Designing a minibinder against a VOC family protein

The target is a VOC family protein with this sequence: MKARRDGTRVDPRRPTMSAHRRTEATSMLSEAMLVTTVAVADLERAKPFFSEQLGLPILDETPFAIRFGAGKGTQVSVRRGQPNVGQTVAHFEVNDIDVVVRDLRSRGVTFEEYESPKTVDGIAQIGPARAAWFKDPDGNIFGLREGPVP

Starting binder: GLTFEEGRRMYIKAIKSDDEEEVQKIKDLLIKFYDENIYTEEVDSKFFEINDMMRQLMSKLKYLRNR

Predicted starting complex, target first:
């Protein structure tokens, strides 16, 4: 099998020999920023929950959606639409779940209590991790997780 | 009510307009379209285009108000 000689491309059945560039460890999506999309019925009601109670900075706003910043350059897009009531739509990886839970409670956030997984004062042990859950005003569930990150 | 294609045509006209009141009216009509169709598959599947049109209308209004 012969590689092409135009100096740019090789045989499509054979990967390029530039093996140590980030291109081999990355696909188009593996380098793309993932933005979590969350639907709320009432954007004006949701806005202070995300900006004030969760403390997420507003990056962009229209009458249809607000883009919030989160850690490590991630974002949450909160749009007007049909909420996913009763489903966990995203979670935050946190370093100290006790501190975060206490802070969010002081801002008016209520944490869910479950029997499975069993929560104690809003926190459950899940293998090597601990987790907690709360709802936005429209019933979308968000999680907090403290534990080894892959 | 207003269909998506009607809203899109009105948007195209508004982006080319120098009339602030016309642009504001079309922005308001796009909001009304969104409100009337909020739970439909159409708004969900076309969200990026609809929201981009709104961003452009907001930017256009800011330009017209500050010229």
């Amino acid at each position: 099998m012969k590689a092409r000689r135009d100096g740019t491309r090789v045989d499509p059945r054979r990967p390029t020999m530039s093996a140590h560039r980030r291109t081999e460890a990355t696909s188009m999506l593996s380098e793309a920023m993932l933005v979590t999309t969350v639907a709320v019925a009432d954007l004006e009601r949701a806005k202070p929950f995300f900006s004030e109670q969760l403390g997420l900075p507003i990056l962009d706003e229209t009458p249809f959606a607000i883009r919030f910043g989160a850690g490590k350059g991630t974002q949450v897009s909160v749009r007007r639409g049909q909420p996913n009531v009763g489903q966990t739509v995203a979670h935050f990886e946190v370093n100290d779940i006790d501190v975060v839970v206490r802070d969010l409670r002081s801002r008016g956030v209520t944490f869910e209590e479950y029997e499975s997984p069993k929560t104690v004062d809003g926190i459950a042990q899940i293998g090597p991790a601990r987790a907690a859950w709360f709802k936005d005003p429209d019933g979308n569930i968000f999680g907090l997780r403290e534990g080894p990150v892959p | 009510g207003l269909t998506f294609e009607e809203g899109r045509r009105m948007y195209i006209k508004a982006i080319k307009s120098d009339d602030e009141e016309e642009v504001q009216k079309i922005k308001d009509l796009l909001i009304k379209f969104y409100d009337e169709n909020i739970y439909t598959e159409e708004v969900d599947s076309k969200f990026f285009e609809i929201n981009d049109m709104m961003r452009q209308l907001m930017s256009k209004l800011k330009y017209l108000r500050n010229r």

All structures and binding outcomes described here come from computational prediction, and none has been measured.

1. The first round makes L30I+D44Y in the starting binder. L30, in helix 2, rests against target F64, and D44, in helix 3, forms a salt bridge with target R79. Predicted binding is about the same, and the starting design remains the parent. I30 still meets F64, while Y44 has no lasting contact with the target. Either both mutations matter little or their effects cancel, and this round alone cannot tell which.

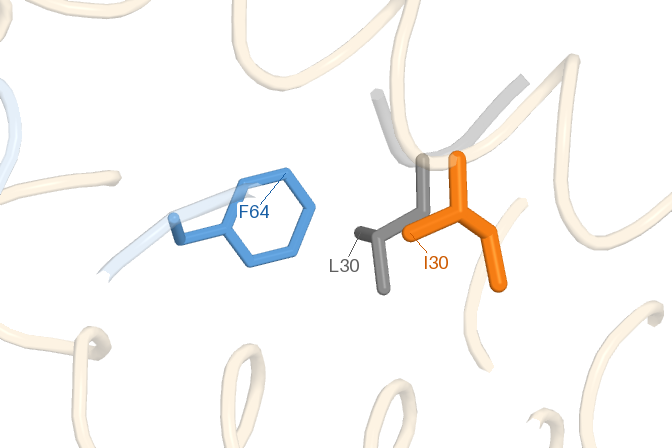
Binder mutation L30I beside target F64, with the old side chain in gray, the new one in orange and the target in blue. These views use one predicted model apiece and draw its polar contacts as dashes; the description keeps to bonds found in a majority of the models.

2. I26V+L29A shortens two hydrophobic side chains in binder helix 2, neither of which is in regular contact with the target. The variant is a better predicted binder and becomes the parent. V26 and A29 also stay clear of the target, so the contacts do not explain the gain. An indirect effect on how the helix sits is possible, and neither mutation can be credited alone.

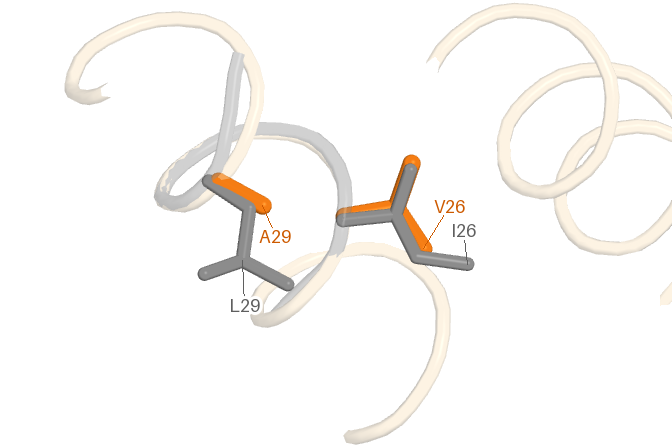
Binder mutations I26V+L29A, with no target residue near enough to be drawn.

3. L30Y+I50F puts aromatic rings in place of binder L30 and I50, which reach target F64 from helices 2 and 3. Predicted binding is much weaker, and the pair is dropped. F50 still lies against F64, but Y30 only grazes it, and binder R55 now sits near the like charge of target R67. The space around F64 may be too tight for two larger side chains.

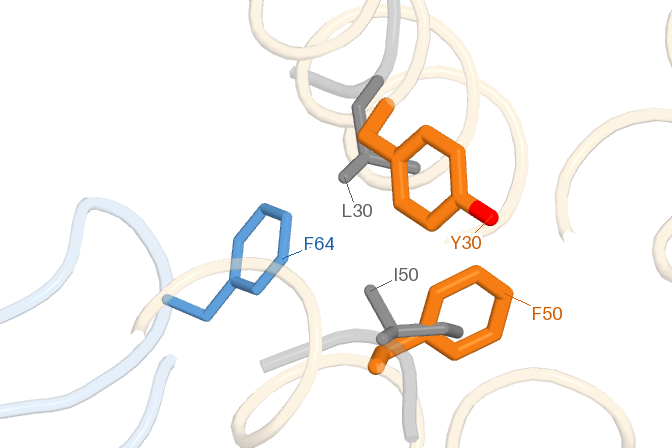
Binder mutations L30Y+I50F around target F64.

4. In D44S+F47Y, both mutations fall in binder helix 3, where D44 pairs with target R79 and F47 lies against target A65 and R79. The result is a poorer predicted binder than the parent. Y47 keeps the same partners, whereas S44 hardly reaches R79. Losing the salt bridge is a plausible cause, although the added hydroxyl at position 47 could carry its own cost.

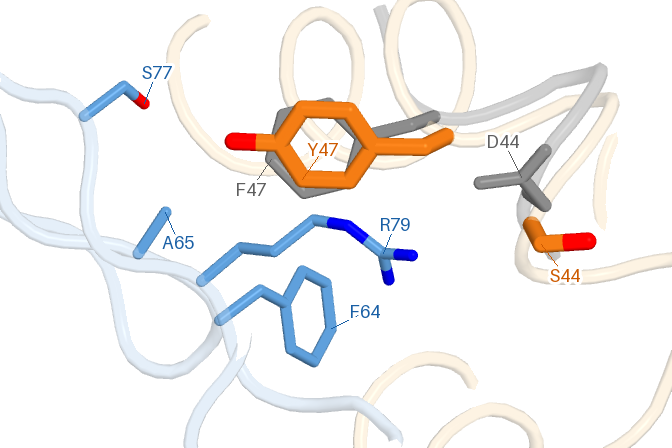
Binder mutations D44S+F47Y with target F64, A65, S77 and R79.

5. F47W+N51E enlarges the binder ring that covers target A65 and R79, and replaces an asparagine that touches and hydrogen-bonds to target T62. Predicted binding weakens, so the parent stays. W47 holds A65 and R79 and also reaches target F64. E51 loses T62 and only brushes A65, while binder R55 ends up near target R67. The missing hydrogen bond may outweigh any benefit of the larger ring, but the two effects are not separated.

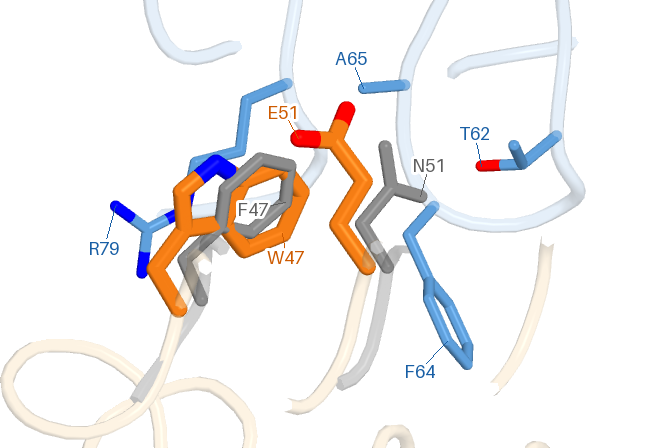
Binder mutations F47W+N51E with target T62, F64, A65 and R79.

6. F47E, on its own, puts an acid where the binder's phenyl ring meets target A65 and R79. This makes a poorer predicted binder and is not kept. E47 stays against R79 and forms a salt bridge with it, but the contact with A65 is gone. A new charge pair apparently does not repay the loss of a broad nonpolar face on these target strands.

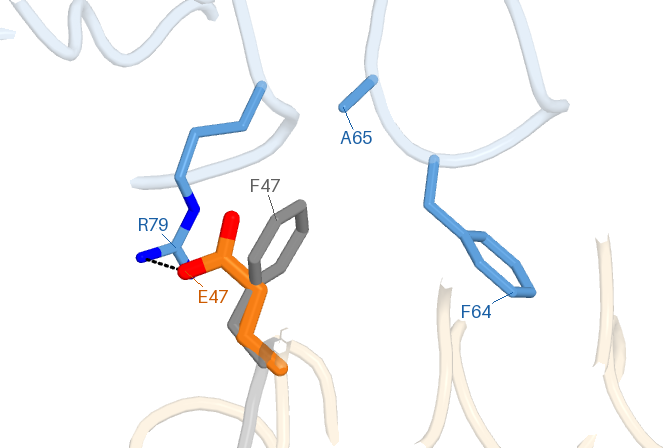
Binder mutation F47E with target F64, A65 and R79.

7. Binder Y34, in helix 2, touches target F64 and R80 and hydrogen-bonds to the R80 backbone. With Y34D, predicted binding is weaker, and the parent is unchanged. D34 still contacts F64 and gains a salt bridge with R80. Elsewhere, packing is lost between binder L30 and target F64, binder I38 and target G81, and binder N51 and target T62. This suggests that the ring helps seat the wider interface.

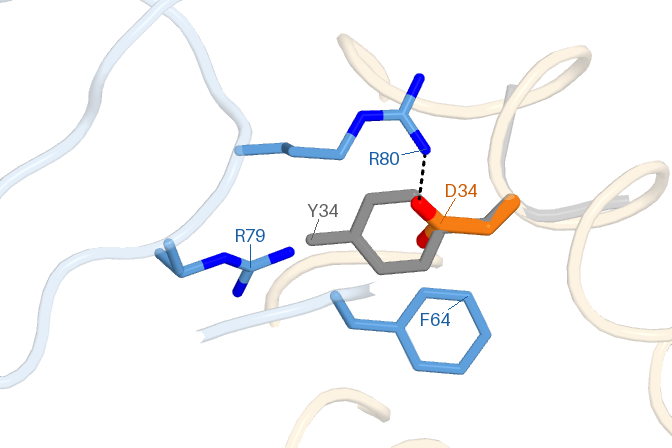
Binder mutation Y34D with target F64, R79 and R80.

8. D44Y returns as a single mutation, replacing the binder aspartate that pairs with target R79. The variant is a poorer predicted binder and is set aside. Y44 makes only a glancing contact with target Q82, and the salt bridge is lost. With no second mutation involved, the simplest reading is that R79 favors a negative charge at this position.

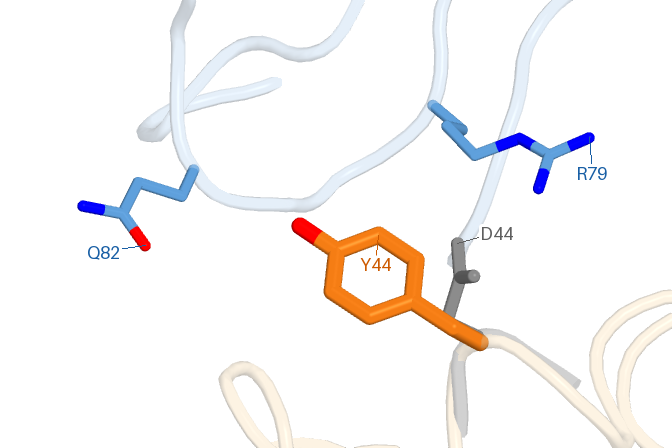
Binder mutation D44Y with target R79 and Q82.

9. Y34H+F47L alters two of the binder's aromatic residues. Y34 sits against target F64 and R80, with a hydrogen bond to the R80 backbone, and F47 covers target A65 and R79. Predicted binding is far weaker than the parent's. H34 keeps its neighbors but lacks the hydrogen bond, L47 holds only R79, and binder L30 comes away from F64. Shrinking both side chains probably removes too much nonpolar surface, though each one's share is unknown.

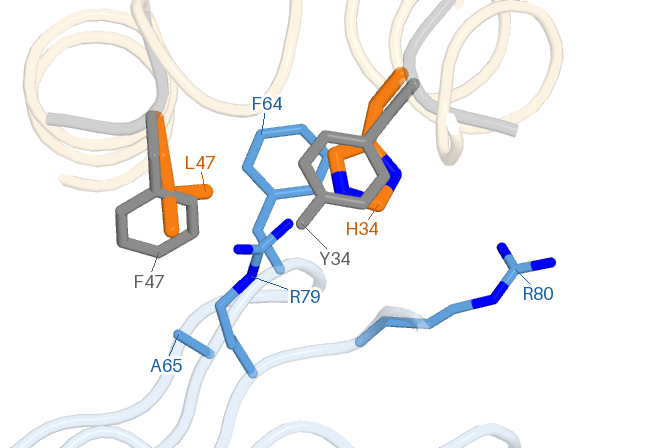
Binder mutations Y34H+F47L with target F64, A65, R79 and R80.

10. Y34F removes just the hydroxyl from the binder tyrosine that contacts target F64 and R80 and hydrogen-bonds to the R80 backbone. Predicted binding is stronger, and this design becomes the parent. F34 gives up the hydrogen bond but still lies against both residues, and binder F47 now reaches F64 too. A fully nonpolar ring may let the binder close more snugly around F64. A hydrogen bond can also be worth little when its partners must shed water to form it.

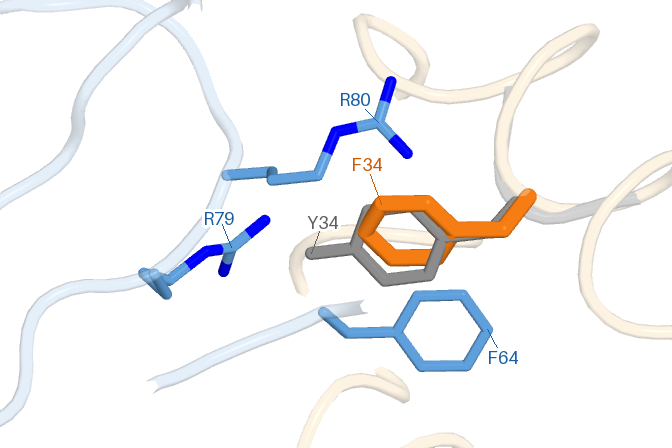
Binder mutation Y34F with target F64, R79 and R80.

11. F34Y+I38M restores the hydroxyl on the ring next to target F64 and R80, and changes a binder loop residue that touches target R80 and G81. The pair gives a poorer predicted binder and is discarded. Y34 regains its backbone hydrogen bond, binder F47 loses F64, and M38 contacts R80 but not G81. Undoing the previous round could be enough to explain this, so the effect of I38M is uncertain.

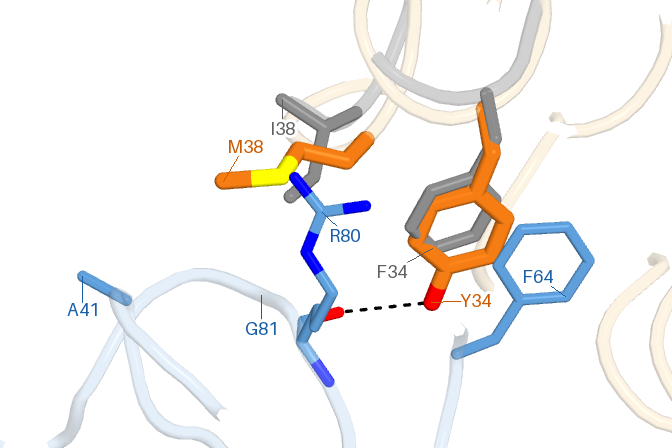
Binder mutations F34Y+I38M with target A41, F64, R80 and G81.

12. L30I is now made alone, at the binder leucine that rests on target F64. It yields a better predicted binder and is carried forward in the new parent. I30 touches the same residue, so the contacts offer no clear reason; branching closer to the backbone may fit the ring better. In round 1, this gain may have offset the cost of D44Y, although the parent there is different.

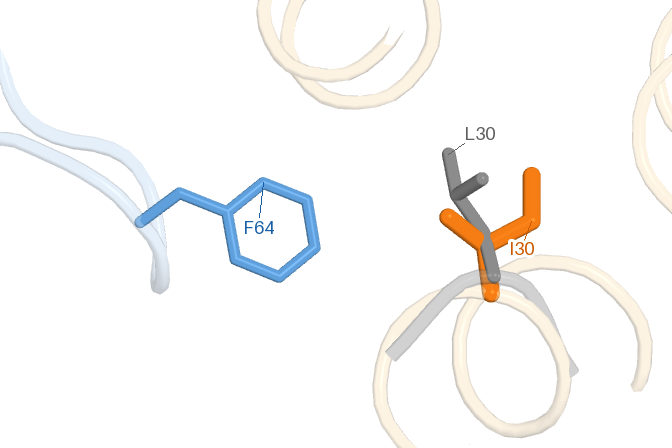
Binder mutation L30I next to target F64.

13. N51Y places a large ring in binder helix 3, where asparagine hydrogen-bonds to target T62. Predicted binding becomes much weaker, and the parent is retained. Y51 lies against target T62 and A65 and hydrogen-bonds to target D60 instead. These new contacts look useful, but the site seems to prefer a small polar side chain that bonds to T62, and the ring may crowd it.

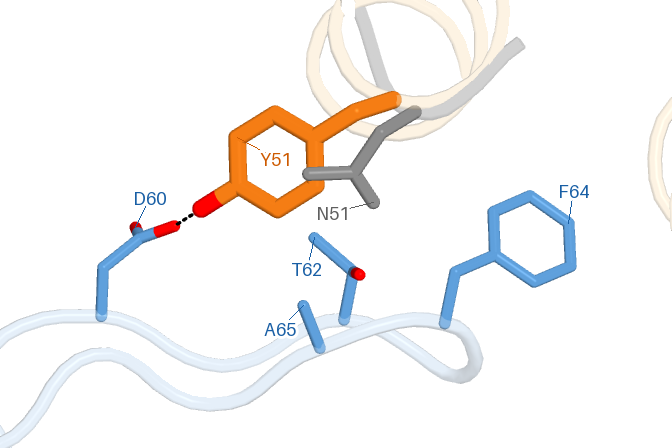
Binder mutation N51Y with target D60, T62, F64 and A65.

14. F34Y+I50L changes two binder residues bordering target F64, of which F34 also touches target R80. Compared with the parent, the variant is a poorer predicted binder. L50 still meets F64, and Y34 again bonds to the R80 backbone while binder F47 loses F64. The repeat of the pattern in round 11 points toward the tyrosine, but I50L may contribute as well.

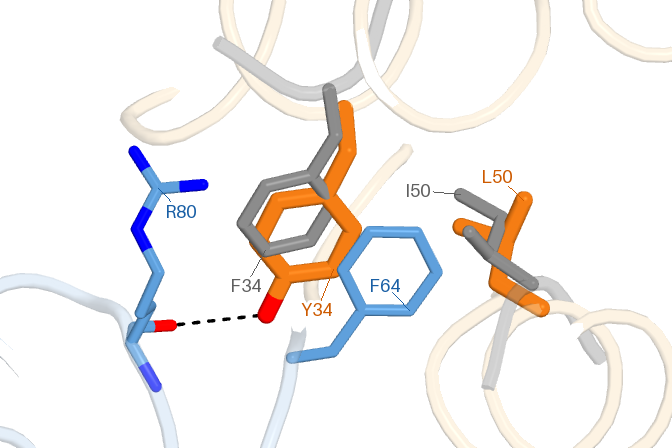
Binder mutations F34Y+I50L with target F64 and R80.

15. I50V+N51L trims the binder isoleucine that touches target F64 and puts a nonpolar residue in place of the asparagine bonded to target T62. Predicted binding is far weaker, and neither mutation is kept. The binder cannot be placed reliably on the target, so its new contacts are unknown. Leucine's side chain cannot hydrogen-bond, and that loss together with a smaller residue at position 50 may unseat helix 3.

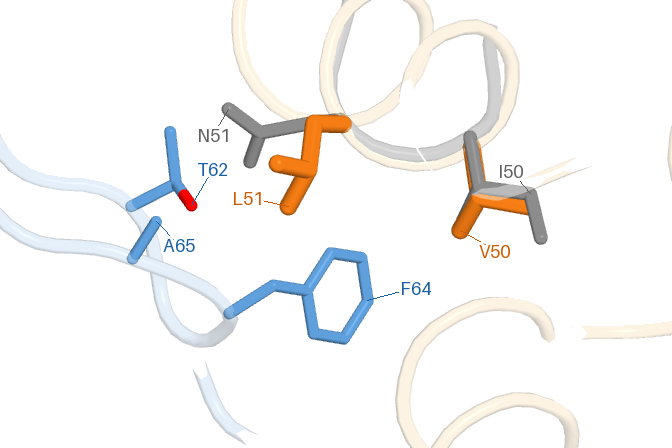
Binder mutations I50V+N51L, overlaid on the parent's pose, with target T62, F64 and A65.

16. I50F, earlier paired with L30Y, now replaces the binder isoleucine beside target F64 by itself. The design is a poorer predicted binder, leaving the parent in place. F50 still contacts F64, so no lost partner accounts for the result. A rigid, bulkier ring probably fits this space less well than isoleucine does.

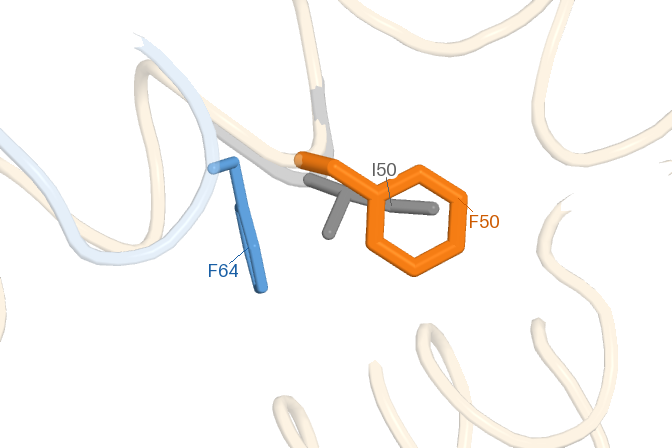
Binder mutation I50F next to target F64.

17. In the parent, binder F47 spans target F64, A65 and R79. F47V swaps it for a small branched residue, and predicted binding is much weaker, so the mutation is dropped. V47 reaches only R79. Being hydrophobic appears insufficient here, since the side chain must also extend across to A65 and F64.

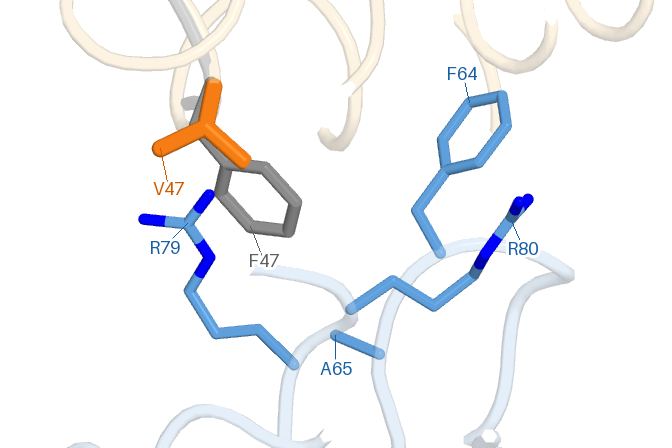
Binder mutation F47V with target F64, A65, R79 and R80.

18. F47S replaces the same binder ring, lying over target F64, A65 and R79, with a small polar side chain. The variant is a far poorer predicted binder than the parent. S47 keeps no persistent contact with the target. Together with the glutamate and valine variants, this suggests that the ring is a main anchor of the interface.

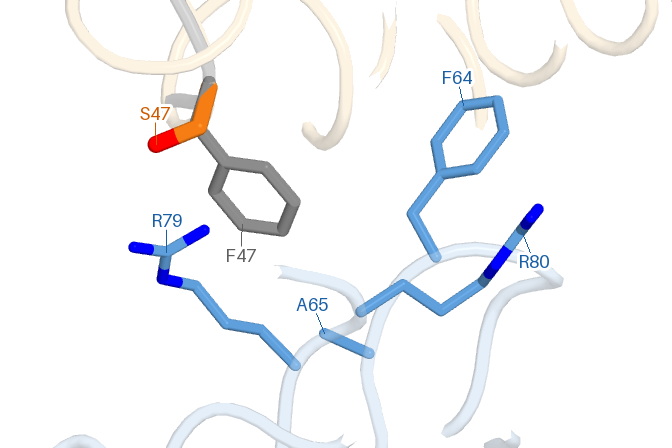
Binder mutation F47S with target F64, A65, R79 and R80.

19. I50V takes a single methyl group from the binder isoleucine that leans on target F64. Predicted binding is weaker, and the parent stands. V50 still touches F64, but binder M54 loses its contact with target T62, hinting at a small shift of helix 3. The loss is milder than with I50V+N51L on the same parent, which implies that N51L adds a cost in round 15.

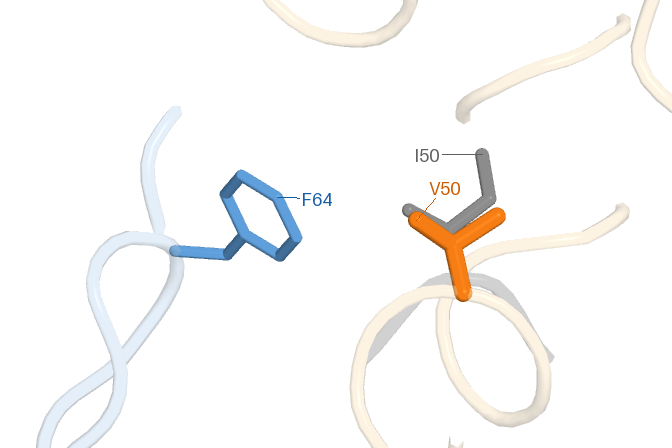
Binder mutation I50V next to target F64.

The best design overall is the parent from round 12, which carries I26V+L29A+L30I+Y34F. It is a far better predicted binder than the starting design, and its interface is modelled with confidence.

Final binder: GLTFEEGRRMYIKAIKSDDEEEVQKVKDAIIKFFDENIYTEEVDSKFFEINDMMRQLMSKLKYLRNR

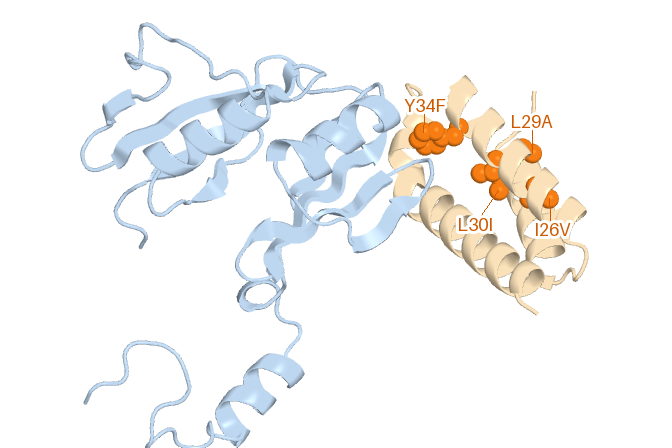
The whole final complex, with the target in pale blue, the binder in pale orange and the side chains that differ from the start as orange spheres.

Against this target, the predictions favor a closely fitted nonpolar pocket around target F64, built from binder I30, I31, F34, F47, I50 and M54. Phenylalanine is the preferred residue tried at both 34 and 47: it outperforms tyrosine at 34 despite forgoing a hydrogen bond, and at 47 it also covers target A65 and R79. Isoleucine is preferred at 30 and 50, and at 50 both a larger and a smaller side chain weaken predicted binding. Binder V26 and A29 are favored as a pair, without any evident target contact.

Beside the pocket, the predictions favor an acid at binder position 44 for target R79, and asparagine at 51 for the hydrogen bond to target T62. The final model also has salt bridges from binder D35 to target R80 and from binder R55 to target D60. The binder's loop residues I38 and Y39 lie along target R80 to Q82, and binder M58 meets target T62. None of these last five binder residues is mutated alone, and neither is I31 or M54, so their importance is untested.

The changes to avoid are small side chains at binder position 47, bulky or nonpolar ones at 51, extra rings at 30 and 50, and loss of the charge at 44. Trading the ring at 34 or 47 for an acid is also disfavored, even though it creates a salt bridge with a target arginine.